The target is the terminase small subunit from Harryflintia acetispora.

Target sequence: MTGRERCFCYHYAHGCDAEHAAARAGLSLQQAIELIGKEKVTAEVHRLWELEQERLQSLARLGLGRLAAVDNRDAVKLALHPEELGDEELERLDLYGVSSIKTLKGGGVEIGLYDRLRALEALGAGEKKVPDEARSFYSALISAGKGAQEPREDEDGV

Starting binder: SKKREEERYLAELMDKLNPILYNLKKFLKENPDSSDSIIEIVKKLIKFIKKMKKKIVKQARELHQ

Folding the sequences together gives this model.
């Protein structure tokens, strides 16, 4: 494969459609269609796709681990005594576990925290096998776009 | 132009088919102990998608002579 073709495969595997990946790689759309019609190229795209999914899963596990272990004392300090924090103190707060911050009518601060138990459950679930082959087959069908545009009989038939 | 819109449509079809092909091949790789009937259906779908991709490439070439 040429350098332009490798560039196309990279962008295509990372979420670009063929038109946008071709533009970034300096290929015509016809060249892109012919390229992704080749089995060797499709195999390379699938390999890159799998590597990207593994990378995203590793990043998700790192984030979930930090959430599961986060010390929320700084978030509590912010919620209870926001007026006592200067600029240096605000800069030093560890708010990693904070999901939302809202000001209240009375001048207080409401802080939402990520659920530690859900983070721990997500970490555990990330190591489990797919429950059955039907779910994997259904996922393949949804990836076909049918699931996203699927008409439901109850939307239509009553 | 009509040629450019048809070419874009063909590319969009390929964009939908390639993830399906990937997921079907991944299913076979990860589930070798599936029932024979399920494996047969997945293999037939893979063959059908490959055939469709060949037709799309042929149509794209015909747009450009």
């Amino acid at each position: 494969m040429t350098g332009r073709e490798r560039c196309f495969c990279y962008h295509y595997a990372h979420g670009c459609d063929a038109e946008h990946a071709a533009a970034r790689a300096g290929l015509s759309l016809q060249q892109a269609i012919e390229l992704i019609g080749k089995e060797k190229v499709t195999a390379e795209v699938h390999r890159l796709w799998e590597l990207e999914q593994e990378r995203l899963q590793s990043l998700a596990r790192l984030g979930l681990g930090r959430l599961a272990a986060v010390d929320n004392r700084d978030a509590v300090k912010l919620a209870l005594h926001p007026e006592e924090l200067g600029d240096e103190e605000l800069e030093r707060l560890d708010l990693y576990g904070v999901s939302s911050i809202k000001t209240l009518k009375g001048g207080g601060v409401e802080i939402g925290l990520y659920d530690r138990l859900r983070a721990l459950e997500a970490l555990g679930a990330g190591e489990k096998k797919v429950p059955d082959e039907a779910r994997s087959f259904y996922s393949a069908l949804i990836s076909a776009g049918k699931g996203a545009q699927e008409p439901r009989e109850d939307e239509d038939g009553v | 132009s009509k040629k450019r819109e048809e070419e874009r449509y063909l590319a969009e079809l390929m964009d939908k088919l390639n993830p399906i092909l990937y997921n079907l091949k991944k299913f076979l790789k990860e589930n070798p102990d599936s029932s024979d009937s399920i494996i047969e259906i997945v293999k037939k779908l893979i063959k059908f998608i490959k055939k469709m991709k060949k037709k799309i490439v042929k149509q794209a070439r015909e747009l450009h002579q």

All structures and binding outcomes here are predictions, with no measured affinities behind them.

The first variant makes Y22W/K25Y/F27Y in the starting design, our incumbent. The binder's Tyr22 rests on target His46 and Trp49, Lys25 pairs with target Glu39, and Phe27 lies against target Glu133, Ser136 and Phe137. Computed binding goes down. The binder shifts: Trp22 adds target Val45, Tyr25 finds no steady partner, and Tyr27 moves to target Tyr138. Leaving the Phe137 patch may contribute, though the mutations cannot be separated.

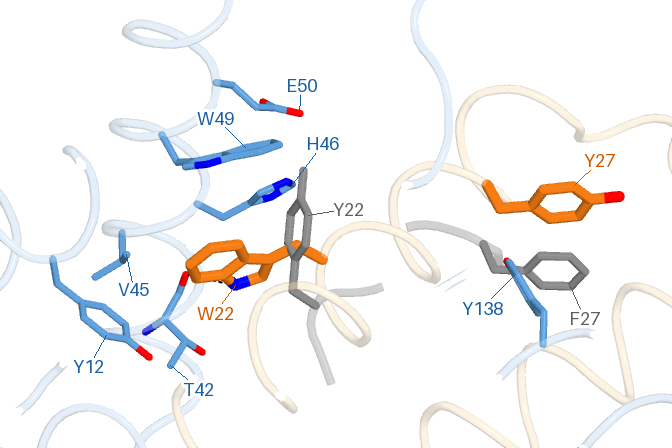
Y22W and F27Y near target His46, Trp49 and Tyr138, with old side chains gray, new ones orange and target residues blue. These views use one predicted model apiece and draw its polar contacts as dashes; the text counts only contacts that most of the models share.

In D15A/I38V/V57I, the binder gives up Asp15, which hydrogen-bonds to target Tyr12 and the Ala18 backbone. On its second helix, Ile38 grazes target Glu133 and Val57 meets target Glu34. Predicted binding is much weaker, with no reliable placement on the target. The other mutations are conservative, so the lost aspartate hydrogen bonds are the likeliest cause.

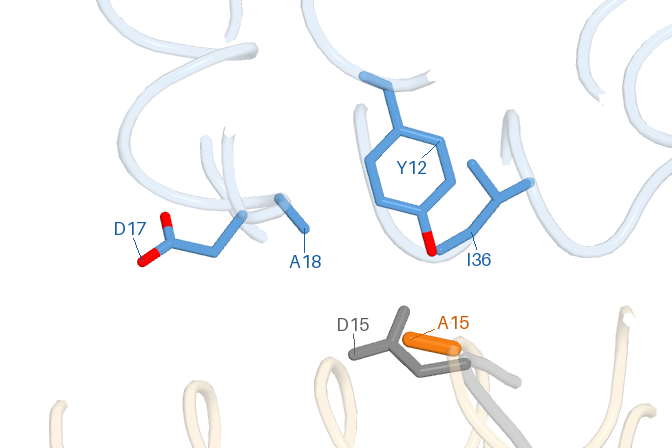
D15A beside target Tyr12, Asp17 and Ala18.

L10M/S34N changes binder Leu10, which brushes target Ile33, and the loop residue Ser34, which hydrogen-bonds to target Glu133. This is expected to be a far weaker binder. No convincing complex emerges, and such sparse original contacts do not explain so large a loss.

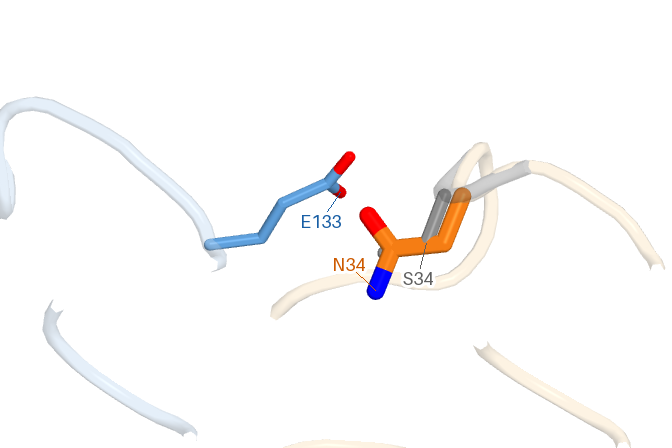
S34N by target Glu133, with the variant overlaid on the incumbent's pose.

D15N/Y22M/L24P alters the first helix at the hydrogen-bonding Asp15, at Tyr22 on target His46 and Trp49, and at Leu24 on target Ala140. Computed binding goes down sharply, leaving the binding mode undefined. Proline lacks the amide hydrogen a helix needs, making it a plausible culprit alongside the change at position 15.

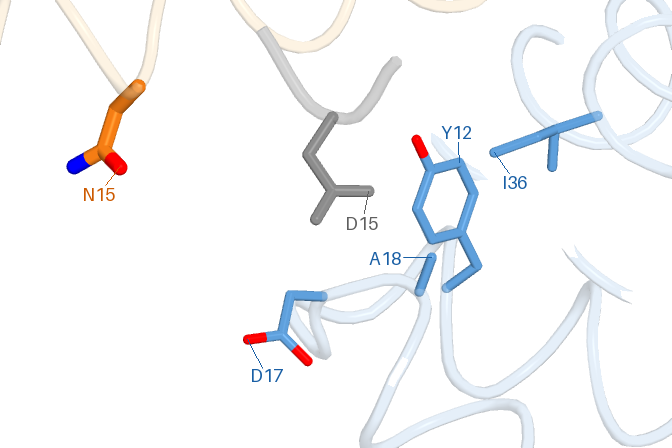
D15N superimposed on the incumbent's pose, near target Tyr12 and Ala18.

Next comes Y22M/N23H/H64N. Besides Tyr22 with its aromatic partners, it replaces binder Asn23, at the edge of target Ala140 and Ser143, and His64, against target Gln30. Predicted binding is weaker. In a shifted pose, Met22 touches target Val45 and His46 but loses Trp49, while the binder's His23 makes only glancing contacts and Asn64 keeps its partner. Losing ring-against-ring packing may be part of the cost.

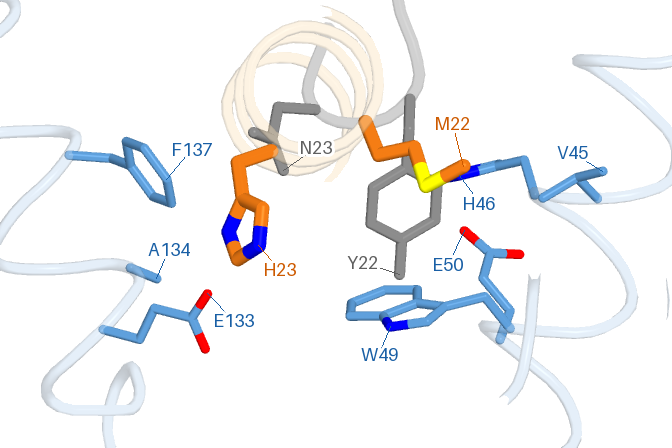
Y22M and N23H with target Val45, His46, Trp49 and Ala134.

P19L/L45F replaces binder Pro19 and Leu45, neither in steady contact with the target. Computed binding is essentially unchanged, and the incumbent stays. Leu19 skims target Trp49 and Phe45 reaches target Leu141 and Ala144, but the binder shifts and its Ile20, Leu24 and Phe27 lose some packing. Gains and losses perhaps cancel.

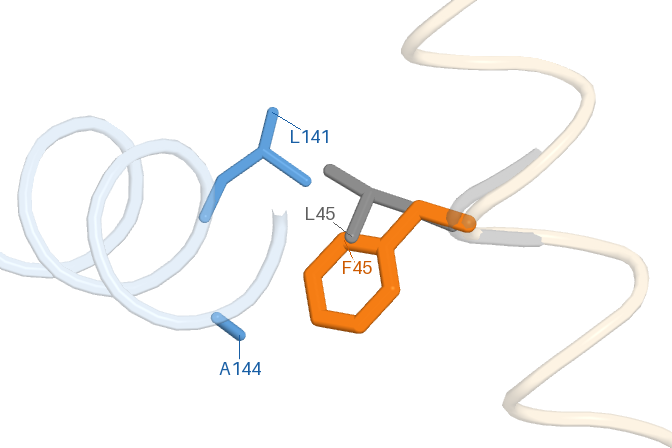
L45F beside target Leu141 and Ala144, with the old binder overlaid on the new pose.

E7D/R8D/R61A involves both ends of the binder. Glu7 lies on target Leu29 and Gln30 and bonds to the latter's backbone, while binder Arg8 and Arg61 form salt bridges with target Glu19 and Glu34, respectively. The variant is expected to be a much weaker binder and cannot be placed reliably. Stripping positive charge from opposite those glutamates probably hurts, and Asp8 could add repulsion.

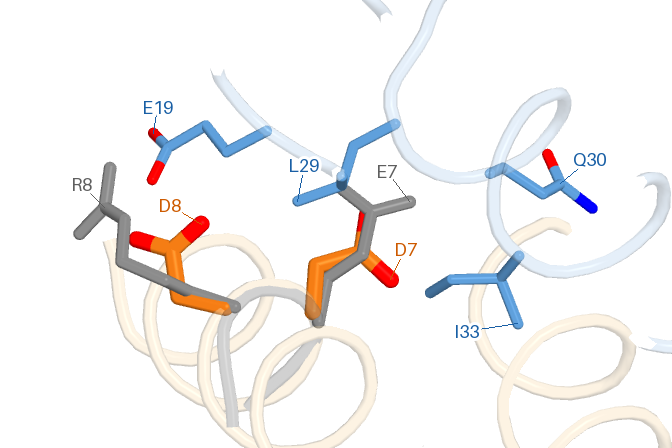
E7D and R8D overlaid on the incumbent's pose, near target Glu19, Leu29 and Gln30.

With D15G/I20F/Y22F, the binder changes Asp15 at target Tyr12, Ile20 at target Ser143 and Ala144, and Tyr22 at target His46 and Trp49. Predicted binding is far weaker, and no clear pose remains. Glycine removes the side-chain hydrogen bonds and tends to loosen helices, either of which could matter.

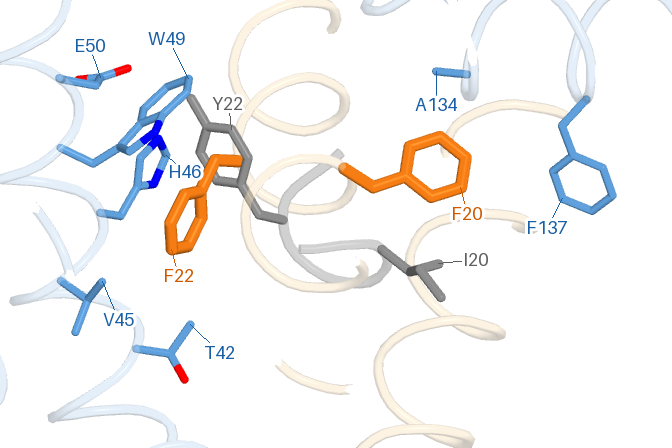
Y22F and I20F with target His46, Trp49 and Phe137.

L24D/I38R puts charges in place of binder Leu24, against target Ala140, and Ile38, just within reach of target Glu133. Computed binding goes down steeply. The model offers no trustworthy complex, possibly because these hydrophobic side chains help hold the binder's helices together.

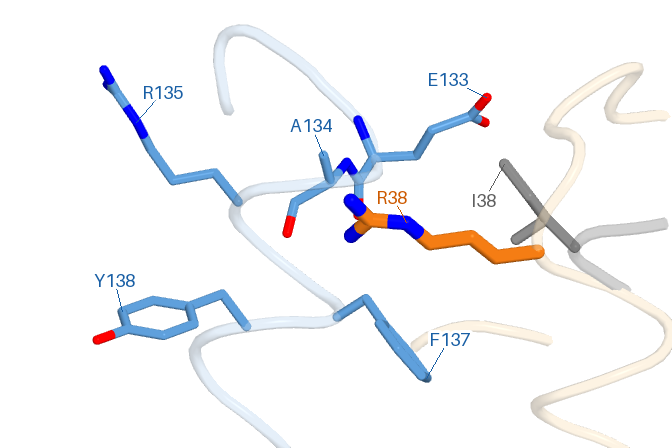
I38R superimposed on the incumbent's pose, near target Glu133 and Phe137.

E7K/D15V/K50L replaces binder Glu7 at target Leu29 and Gln30, Asp15 at target Tyr12 and Ala18, and Lys50, salt-bridged to target Glu39. Predicted binding is much weaker, without a dependable pose. Valine cannot reproduce the aspartate's hydrogen bonds, nor leucine the salt bridge, and both losses may count.

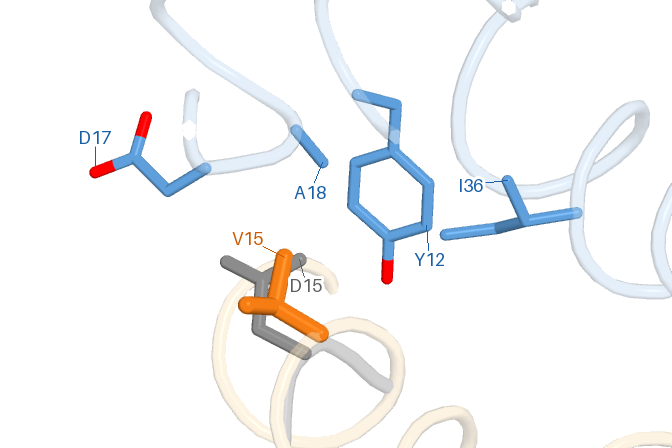
D15V overlaid on the incumbent's pose, beside target Tyr12, Asp17 and Ala18.

In M14I/F27I/K50M, the outgoing residues are Met14 on target Ile36, Phe27 on the patch around target Phe137, and Lys50 opposite target Glu39. The result is expected to be a weaker binder. Each replacement still touches that partner, but Met50 has no charge to offer, and Ile27 loses target Glu133 and Ser136. The missing ion pair and thinner packing could account for the decline.

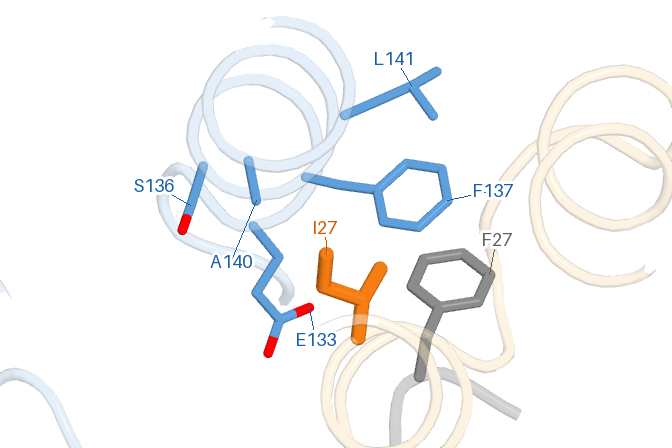
F27I facing target Glu133, Ser136 and Phe137.

M14Q/K50R again changes the binder's partners for target Ile36 and Glu39. Computed binding goes down a long way, and the binder's position becomes uncertain. Since arginine preserves the charge, suspicion falls more on placing polar glutamine against a hydrophobic isoleucine.

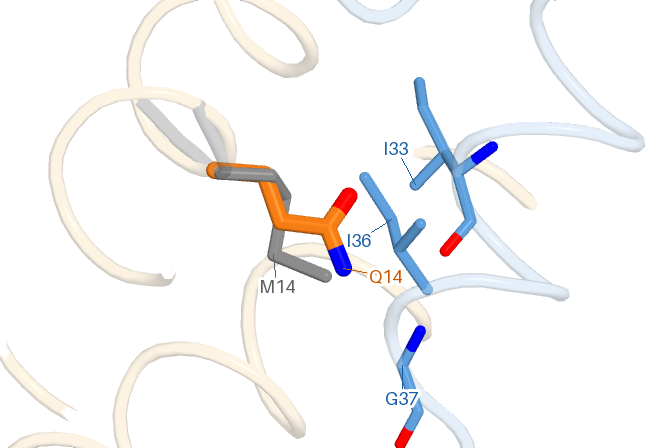
M14Q laid over the incumbent's pose, near target Ile33, Ile36 and Gly37.

D15E/K53E lengthens binder Asp15, beside target Tyr12 and Ala18, and reverses the charge of binder Lys53, which bonds to the target's Ile36 backbone and touches Gly37. Predicted binding is far weaker. Glu15 keeps the bond to target Ala18 but loses that to Tyr12, and the pose shifts. The binder's Glu53 cannot donate a hydrogen bond to a backbone carbonyl, which probably adds to the damage.

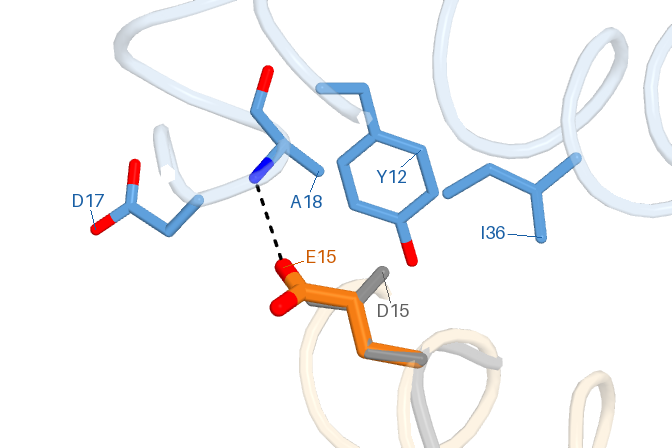
D15E near target Tyr12 and Ala18, with the old binder superimposed on the new pose.

I20W/F27H replaces binder Ile20, on target Ser143 and Ala144, and Phe27, on target Glu133, Ser136 and Phe137. Computed binding goes down. Trp20 now meets target Phe137 and Ala140, and His27 retains only target Phe137. Binder Leu24, Ser34 and Val42 lose contacts as the pose moves, suggesting that the new packing displaces the old.

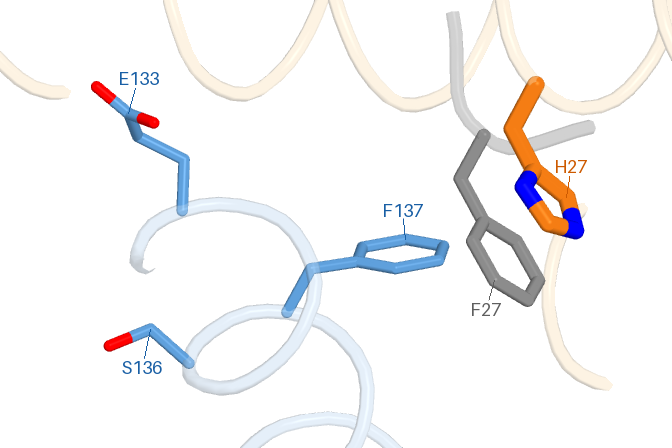
F27H beside target Glu133, Ser136 and Phe137.

E7M/K25T removes the charges of binder Glu7, on target Leu29 and Gln30, and Lys25, paired with target Glu39. Predicted binding is stronger, and this variant becomes the incumbent. Met7 gives up the backbone hydrogen bond but extends its packing to target Ile33, while Thr25 only grazes target His46. The binder shifts so that its Tyr22 and Lys26 hydrogen-bond to target Gln53. Methionine plausibly suits the largely hydrophobic patch better than glutamate, though neither mutation is tested alone.

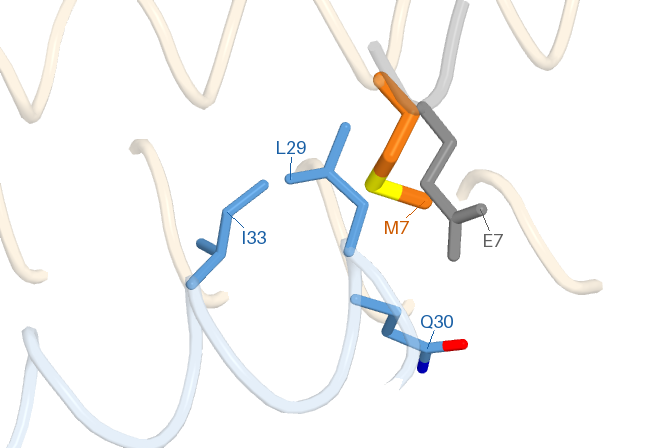
E7M against target Leu29, Gln30 and Ile33.

On that background, A11Y/P19V/N23I changes Ala11, against target Leu29 and Ile33, along with binder Pro19 and Asn23, now touching target Trp49 and Pro131, respectively. This is expected to be a weaker binder than the incumbent. Val19 keeps its partner, Ile23 makes only faint contacts, and Tyr11 spreads over a surface including target Phe8, Tyr12, Ala18 and Ile36. Binder Asp15, however, loses its bond to the target's Ala18 backbone, so the bulky ring may be crowding it out.

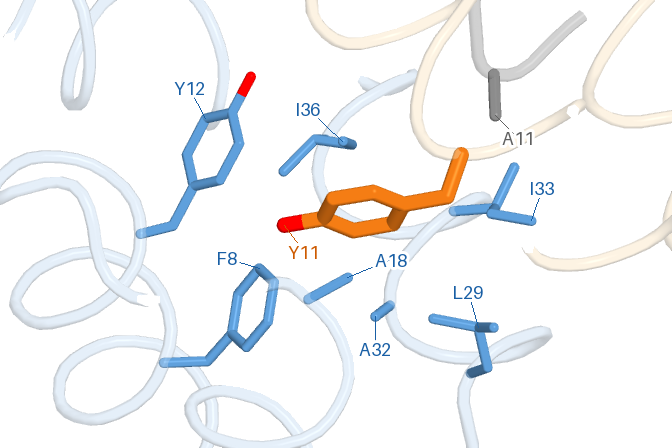
A11Y among target Phe8, Tyr12, Ala18, Leu29, Ile33 and Ile36.

N18A/P19N/N23H replaces binder Asn18, which hydrogen-bonds to target Tyr12 and touches Trp49, together with Pro19 on target Trp49 and Asn23 on target Pro131. Computed binding goes up, and all three mutations are kept. The new side chains make little or no contact. Instead the binder resettles, losing its bonds to target Gln53 while Asp15 packs against target Tyr12, Lys50 regains its salt bridge to target Glu39, and Lys53 leans on target Ile36. Removing a mid-helix proline and adding alanine may let the helix seat better, although proline replacement brings no gain in the earlier combinations.

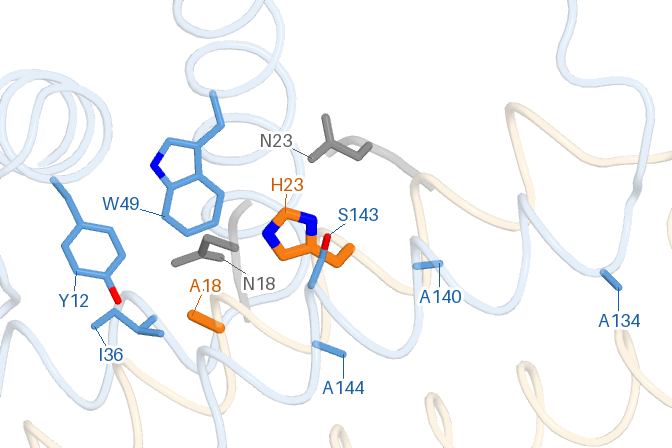
N18A and N23H with target Tyr12, Ile36, Trp49 and Ala140.

The best design therefore carries E7M/N18A/P19N/N23H/K25T. It is expected to be a much stronger binder than the starting design, and its interface is modelled with confidence.

Final binder: SKKREEMRYLAELMDKLANILYHLTKFLKENPDSSDSIIEIVKKLIKFIKKMKKKIVKQARELHQ

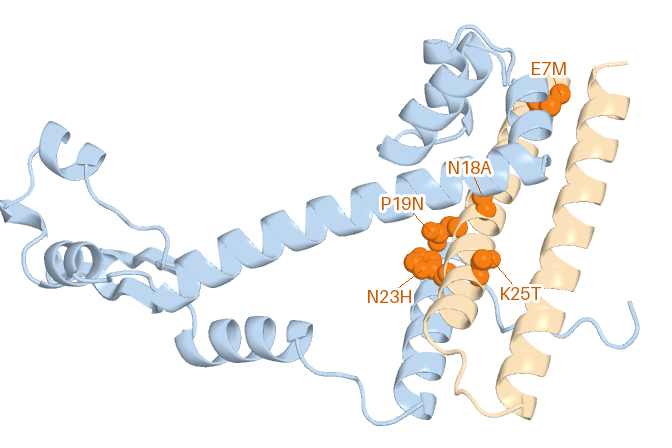
The final complex, with the target pale blue, the binder pale orange and side chains changed from the start as orange spheres.

The predictions favor a binder that covers target Leu29, Ile33 and Ile36 with hydrophobic side chains: Met7, Met14 and Val57, with small alanines at 11 and 60. Binder position 15 appears to want aspartate, bonding to target Tyr12 and the Ala18 backbone despite the like charge of target Asp17. Every variant replacing it has much weaker predicted binding, though each carries other mutations too. Around this core, the favored pattern is positive charge at binder positions 8, 50 and 61, facing target Glu19, Glu39 and Glu34, a lysine at 53 bonding to the target's Ile36 backbone and Thr42, and a tyrosine at 22 against target His46 and Trp49.

The binder's early packing against target residues 133 to 144 is absent from the final interface, although variants replacing binder Leu24, Phe27 or Ser34 all fare worse. The predictions argue against acidic residues at binder positions 8 and 53, a polar residue at 14, proline or aspartate at 24, and bulk at 11 that gains contact at the expense of a neighboring hydrogen bond.